User: A histidine sits beside a second histidine on a helix lining the site on this target, a GrpB family protein. What are the starting sequences?

Target: MSKIPVIIVDYDPAWPGLFNTLKSSVEMSLGEVALSIEHVGSTSVPGLAAKPIIDMDVIVRAEDLGKATALLANIGYVHDGDGGIPGRERFRPPTGLPKHHLYVCAADNPELKHHLQFRDYLRAHPDAAAEYGLLKKHLAAVYGDDREGYSVAKTEFITTILSRCSYFCGALL

Starting binder: SEELRERRRREEEAIILYAMKRILVGQYEFLEEILEFLEEKMSDEELKDPEKIIKKRQRGLEKEIEELKKLIRKALSPFSNY

Structure prediction before any mutation:
Amino acid sequence: MSKIPVIIVDYDPAWPGLFNTLKSSVEMSLGEVALSIEHVGSTSVPGLAAKPIIDMDVIVRAEDLGKATALLANIGYVHDGDGGIPGRERFRPPTGLPKHHLYVCAADNPELKHHLQFRDYLRAHPDAAAEYGLLKKHLAAVYGDDREGYSVAKTEFITTILSRCSYFCGALL
Amino acid sequence: SEELRERRRREEEAIILYAMKRILVGQYEFLEEILEFLEEKMSDEELKDPEKIIKKRQRGLEKEIEELKKLIRKALSPFSNY
Repeated sequence: MSKIPVIIVDYDPAWPGLFNTLKSSVEMSLGEVALSIEHVGSTSVPGLAAKPIIDMDVIVRAEDLGKATALLANIGYVHDGDGGIPGRERFRPPTGLPKHHLYVCAADNPELKHHLQFRDYLRAHPDAAAEYGLLKKHLAAVYGDDREGYSVAKTEFITTILSRCSYFCGALL
Repeated sequence: SEELRERRRREEEAIILYAMKRILVGQYEFLEEILEFLEEKMSDEELKDPEKIIKKRQRGLEKEIEELKKLIRKALSPFSNY
């Protein structure tokens, strides 16, 4: 019963390649059921320090959520509920793969929109990405193995960035 | 937007629940310190009743702490994987 500390590492340029390998495997299983597969989360932002875990959002048509679940089970993914986010299904990966989180959702899911907005904002604003990376390293040092405290402390930054995304989207000329 | 207002409400809820968790964890740790002190100063027979009371309180606090962890994780769900 050991607590595992929150570990934040510098950006690893191998992360896009790891994502693409995982994406290829999922695409092979899902075929046309997968409308697209997005690299999200902090490992998707060049230069951003992160936990070394790939985050993937698989986009499907809403009616295909059940079919996608069955196809993913055939390659060893275990459906793990929605995690409290309606319309976004969480999956635990099989052993022997690079560490990753896999989610399946419909294209119009608000959480997908927010993941893409957050990612795209940080990709376009290296100063904000650097600020977030420094924040995460600081919080990991302060909270140690207190994963709830680490996660609670990040929410204000996330909400602030998403608010900026909403303003920029509304103001585009 | 309503989605961003809901995220702020979940954020505030998580902060409050986390603060409550920290208070209960502190109480649990204080009871451990008391038990360690009593064990150094008392025989096994003398310690029997106080240890039982302290352990019963610790089990109650552990249950409350676990419930708060579940509530915190639920409140944090809109912020997962950022």

Expert: The binder has two helices and a short C-terminal tail, and that histidine pair is the target's H114 and H115. Every structure and binding outcome here comes from modeling, not measurement. Each round is compared with the reference, the best design so far.

User: E3D with R73L would impair recognition of the target. True?

Expert: True, predicted recognition is greatly impaired. The binder's E3, on the first helix, rests against the target's P110 and H114, while R73, on the second, forms a salt bridge with the target's E148. Aspartate shortens the reach and leucine removes the charge. The variant has no reliable placement, so either could be responsible.

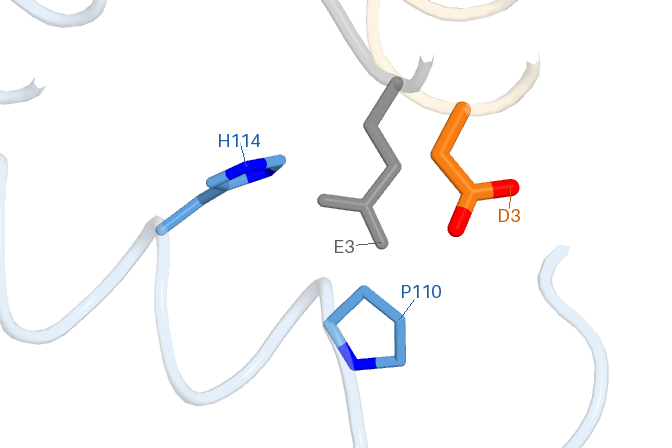
E3D is overlaid on the reference pose near P110 and H114, with the old side chain gray, the new orange and the target's residues blue. These views use one predicted model apiece and draw its polar contacts as dashes; only those that persist from model to model count as bonds in the text.

User: True or false: F79M with N81F would outperform the reference.

Expert: False, it is predicted to fall far short. F79, ending the second helix, lies against the target's T155 and I158. N81, in the tail, hydrogen-bonds to the target's D55, H101 and Y103. Phenylalanine cannot make those bonds and methionine lacks a ring, which may explain why no dependable complex emerges.

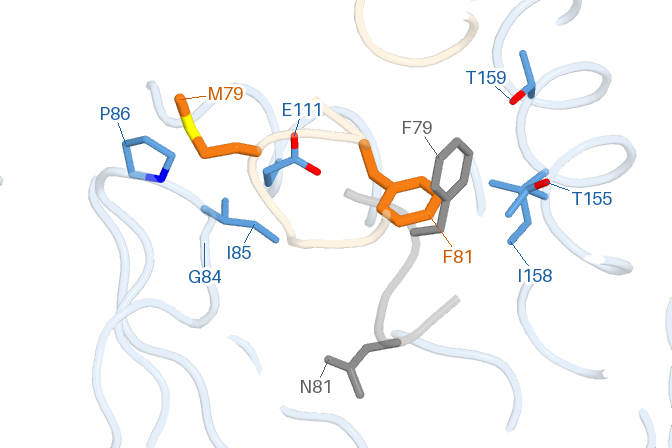
N81F and F79M are overlaid near the target's I85, E111, T155 and I158.

User: Is binding lower or higher after L4F, R73L and S77T?

Expert: Much lower, by prediction. L4, on the first helix, touches the target's L162, and S77, on the second, touches its I85. Both grow bulkier while R73 again gives up its salt bridge. With the variant's position uncertain, the causes cannot be separated.

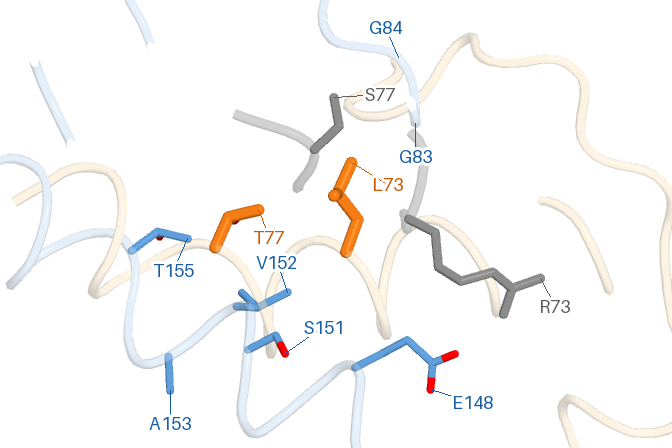
S77T and R73L are overlaid near the target's G83, G84 and E148.

User: Is binding preserved, improved or reduced following S80D and N81H?

Expert: Improved in the model, so this becomes the reference. In the tail, D80 trades serine's hydrogen bond to the target's R88 for a salt bridge with its R90 and a hydrogen bond to its Y103. H81 keeps the bond to the target's D55, adds one to D57, and nestles against V40, H101, Y103 and H115. An acid beside arginines and a polar ring beside aspartates both look well matched, though their shares of the gain are unknown.

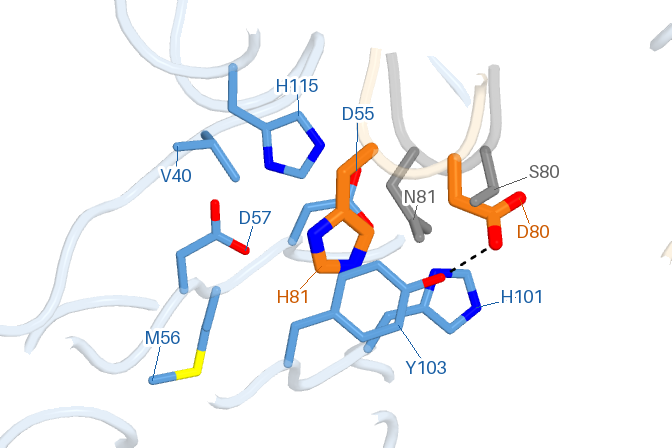
N81H and S80D are shown with the target's D55, D57, H101, Y103 and H115.

User: Are Y28V and K74T together harmful or helpful to the complex?

Expert: Harmful, as computed. Y28, on the first helix, leans on the target's M1, a contact the smaller valine loses. Position 74, on the second, only grazes the target's G83 as either lysine or threonine. The lost packing is the more visible explanation, but it is not isolated.

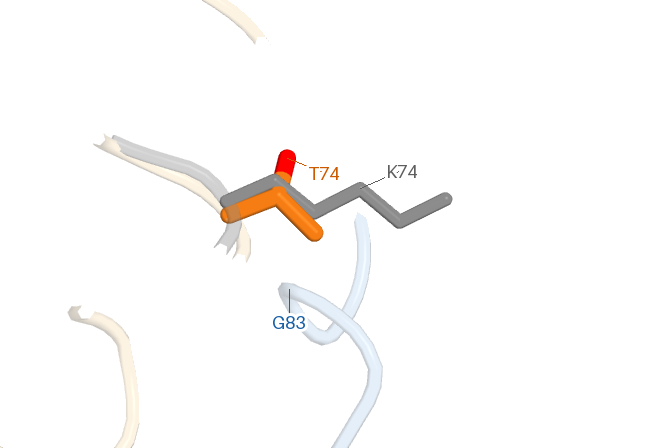
K74T is shown beside the target's G83.

User: Y18A with H81G would impair recognition. True?

Expert: True, a severe impairment is predicted, with no trustworthy pose. Y18, on the first helix, hydrogen-bonds to the target's D146 and lies across E148 and G149. Alanine removes that ring, and glycine removes the tail histidine that bonds to the target's D55 and D57. Two likely anchors go at once.

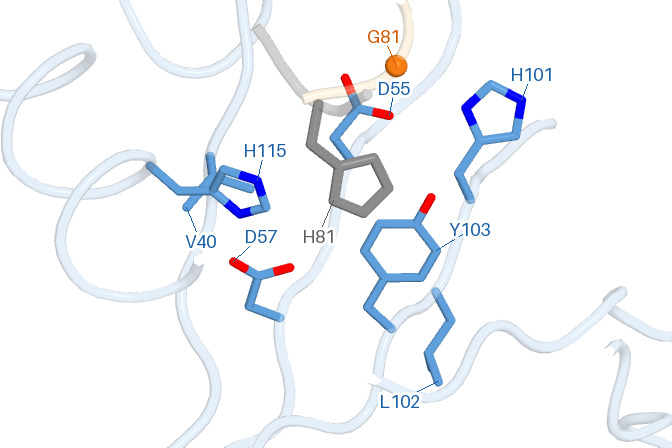
H81G is overlaid among the target's V40, D55, D57, H101 and Y103.

User: True or false: E11T, E62I and Y82A together would beat the reference.

Expert: False, the variant is expected to do far worse, and its placement is unresolved. E11, on the first helix, hydrogen-bonds to the target's T155, while E62, on the second, has no lasting contact. The terminal Y82 fills a largely hydrophobic pocket formed by the target's H114, H115, F118, I158 and L162. Alanine would leave that space mostly empty, a plausible contributor.

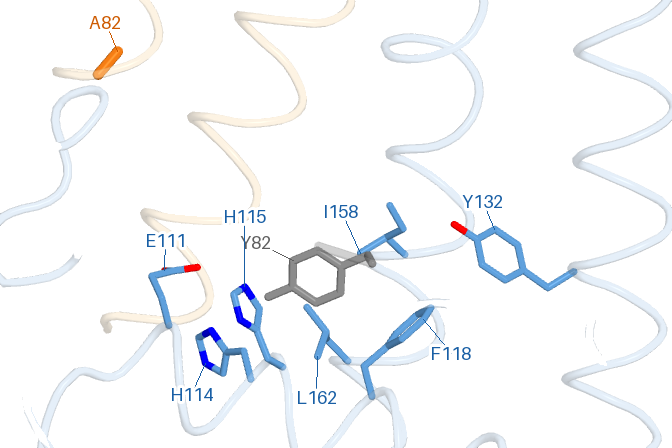
Y82A is overlaid near the target's H114, H115, F118, I158 and L162.

User: Is binding lower or higher after E3V and F79I?

Expert: Far lower in the prediction. V3 still touches the target's H114, and I79 keeps T155 and I158 while adding K154. Nearby, however, the binder's S77 loses the target's G83, D80 loses its backbone bond to H115, and H81 loses H101. Branched isoleucine may unsettle the tail, though the contacts do not fully explain so large a drop.

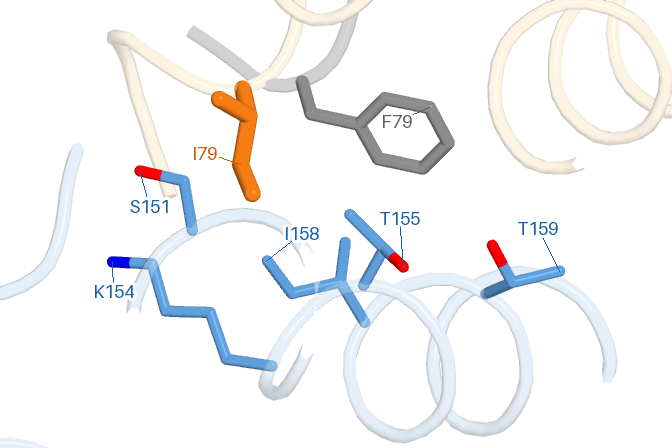
F79I is shown with the target's K154, T155 and I158.

User: Is binding preserved, improved or reduced following Y18A and S77A?

Expert: Sharply reduced, the model predicts, with no settled pose. Y18 again loses the ring and hydroxyl that meet the target's D146 region. S77 loses the hydroxyl that bonds to the backbone of the target's G83. Y18A has now appeared in two large setbacks, which makes it a suspect.

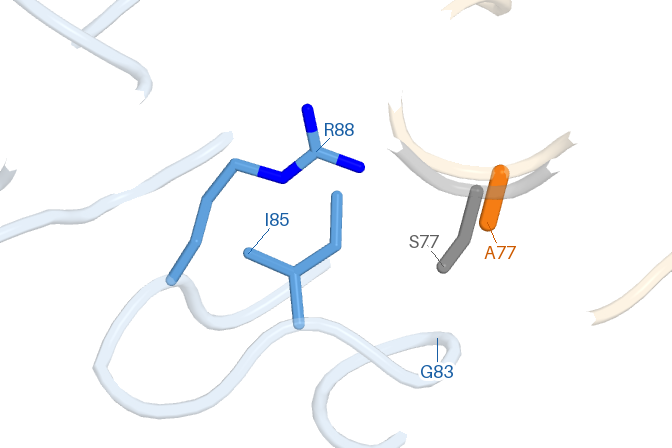
S77A is shown with the target's G83, I85 and R88.

User: Are E11D and Y18K harmful or helpful?

Expert: Very harmful, by prediction, and the complex is poorly defined. Aspartate at 11 may be too short to reach the target's T155. Lysine at 18 might seem suited to the target's acidic D146 and E148, but it lacks tyrosine's flat packing surface. Positive charge there is evidently not enough to rescue this pair.

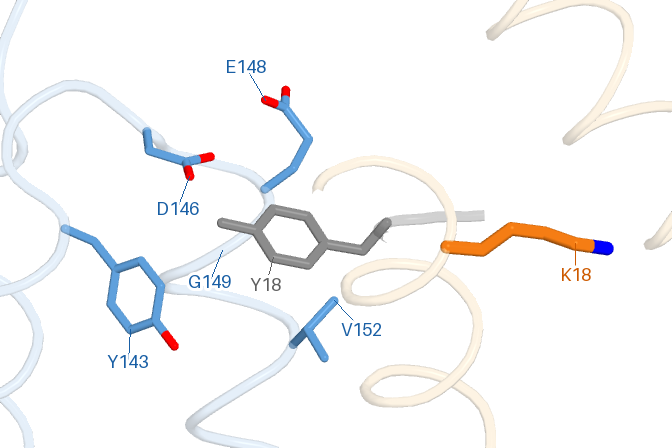
Y18K is overlaid near the target's Y143, D146, E148 and G149.

User: R7A with A14S would impair recognition. True?

Expert: True, computed recognition falls steeply and no convincing pose remains. Both sit on the first helix. R7 forms a salt bridge with the target's E111, hydrogen-bonds to H114 and touches L162, all beyond alanine's reach. A14 only brushes the target's V152, and serine adds polarity there while favoring helices less. Either could matter.

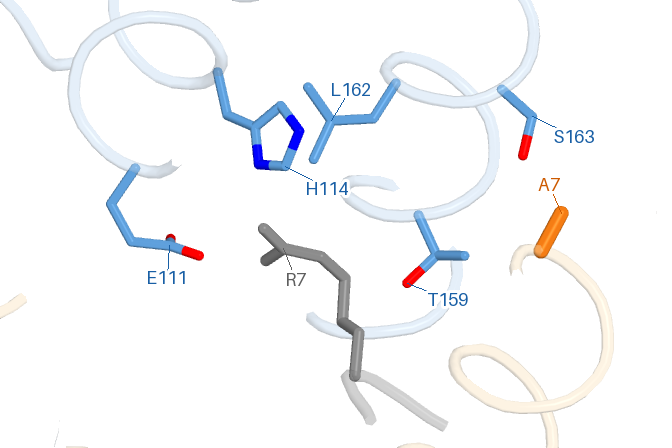
R7A is overlaid near the target's E111, H114 and L162.

User: True or false: A14F with R73S would outperform the reference.

Expert: False, it is predicted to underperform badly, without a dependable placement. Phenylalanine may crowd the target's V152, and serine cannot maintain the salt bridge to its E148. Every R73 replacement has fared poorly, though always alongside other mutations.

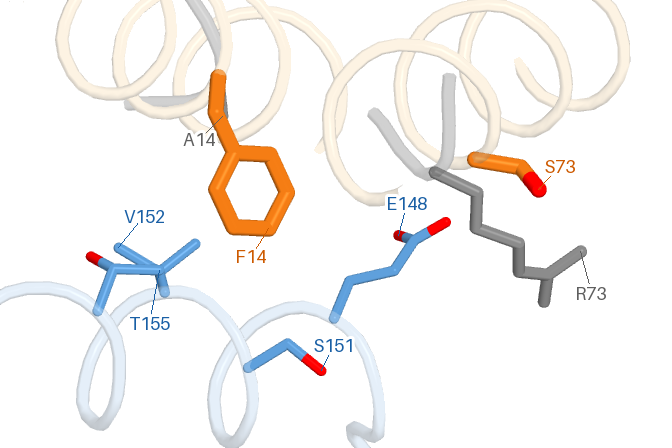
A14F and R73S are shown with the target's E148, S151, V152 and T155.

User: Is binding lower or higher after K21Y and S77A?

Expert: Higher, as modeled, and both carry into the new reference. K21, on the first helix, gives up salt bridges with the target's D146 and E148, which tyrosine merely skims. A77 loses the target's G83 but rests on I85 and keeps its backbone bond to R88. The binder's D80 also gains a salt bridge with R88. A small nonpolar side chain may seat this region better. That S77A is tolerated here points further toward Y18A as the earlier problem.

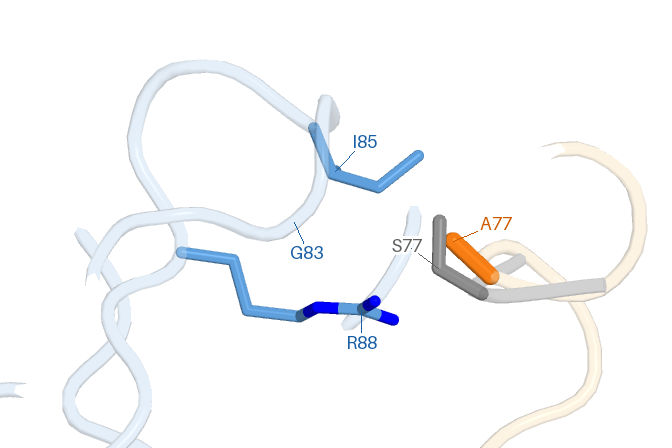
S77A is shown beside the target's G83, I85 and R88.

User: Is binding preserved, improved or reduced following R8E and E11L?

Expert: Reduced, according to the prediction. Position 8, on the first helix, has no persistent contact before or after. E11, which in this reference hydrogen-bonds to the target's T159, becomes a leucine that only lies against T155 and E156. The binder's L4 also loses the target's S163, and Y82 its backbone bond to S42. A nonpolar side chain may be a poor match for this polar patch.

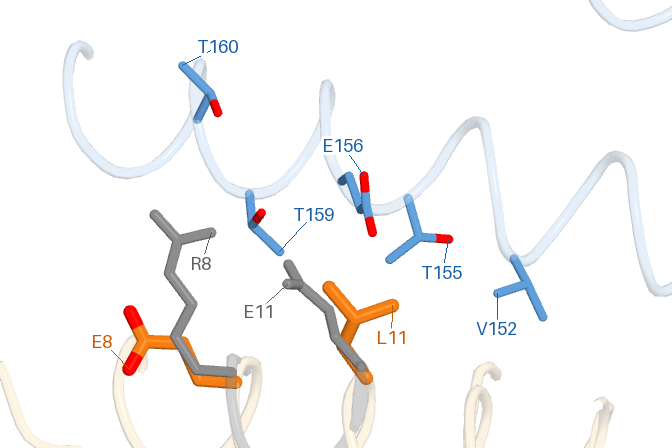
E11L and R8E are shown with the target's T155, E156 and T159.

User: Are E11K, A14M and Y21N harmful or helpful?

Expert: Harmful, in the model. K11 gains a salt bridge with the target's E156 but loses the T155 packing and the T159 hydrogen bond. M14 reaches the target's V152 and T155, while N21 drops tyrosine's faint contacts. The new interactions apparently do not repay the losses, though no single cause stands out.

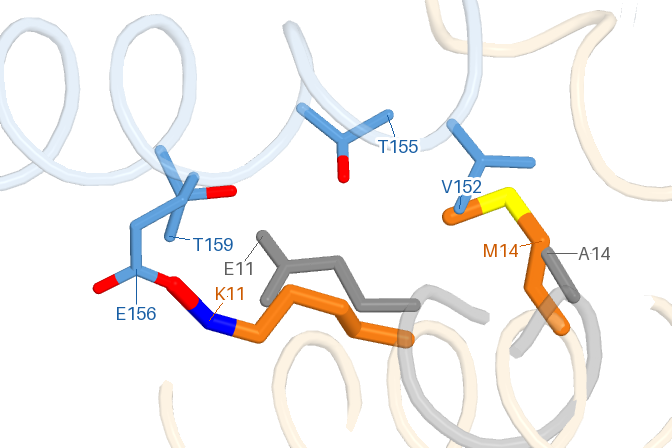
E11K and A14M are shown with the target's V152, T155, E156 and T159.

User: R7L, E11R and Y82L together would impair recognition. True?

Expert: Not true; predicted recognition improves, and all three are kept. R11 forms a salt bridge with the target's E156 and also packs against and hydrogen-bonds to T155, a combination lysine did not achieve. L7 gives up the salt bridge to the target's E111 but rests on H114. L82 loses H114 and L162, yet retains H115, F118 and I158 and makes a backbone bond to Y132. The binder's E3 also pairs with the target's K113. Leucine may preserve enough bulk at 7 and 82 where alanine did not, but the credit cannot be divided.

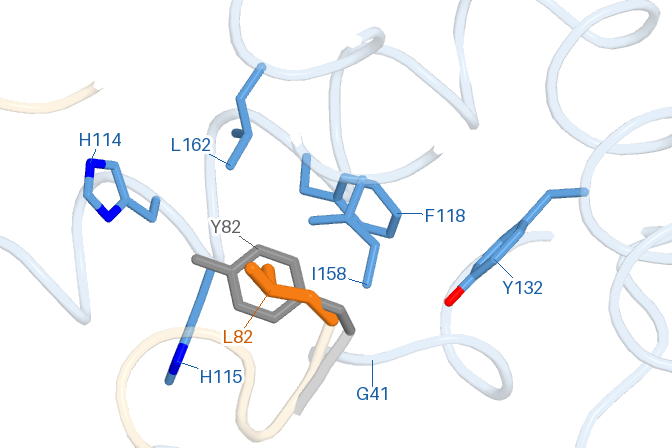
Y82L is shown among the target's H115, F118, Y132 and I158.

User: Which design is best overall?

Expert: This last one, which is predicted to bind far better than the start and has a confidently modeled interface. It carries R7L, E11R, K21Y, S77A, S80D, N81H and Y82L.

Final binder: SEELRELRRRREEAIILYAMYRILVGQYEFLEEILEFLEEKMSDEELKDPEKIIKKRQRGLEKEIEELKKLIRKALAPFDHL

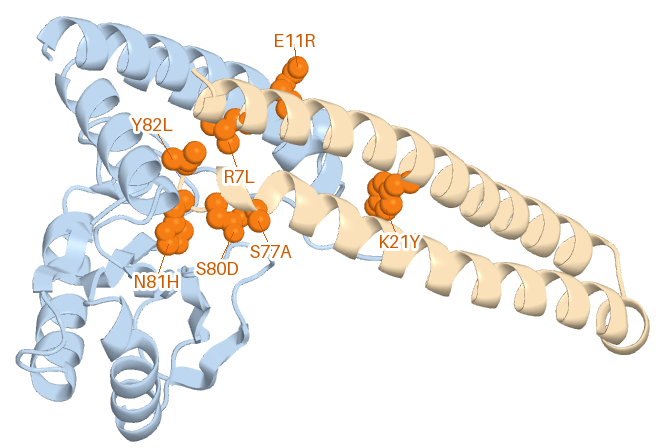
The final complex shows the target in pale blue and the binder in pale orange, with side chains that differ from the start as orange spheres.

User: What does this target want from a binder?

Expert: The predictions favor a closely fitted tail: an acid at 80 beside the target's R88 and Y103, histidine at 81 against its D55 and D57, and a sizable hydrophobic residue at 82 against its F118 and I158. On the second helix they favor phenylalanine at 79, alanine at 77 beside the target's I85, and arginine at 73 for its E148. On the first, they favor tyrosine at 18 by the target's D146, arginine at 11 spanning its T155 and E156, leucine at 7 on its H114, and tyrosine at 28 on its M1.

They discourage stripping 7, 18, 81 or 82 down to tiny side chains, replacing F79, removing the charge at 73, or changing the small alanine at 14. Because the mutations always came in groups, each of these preferences remains an inference.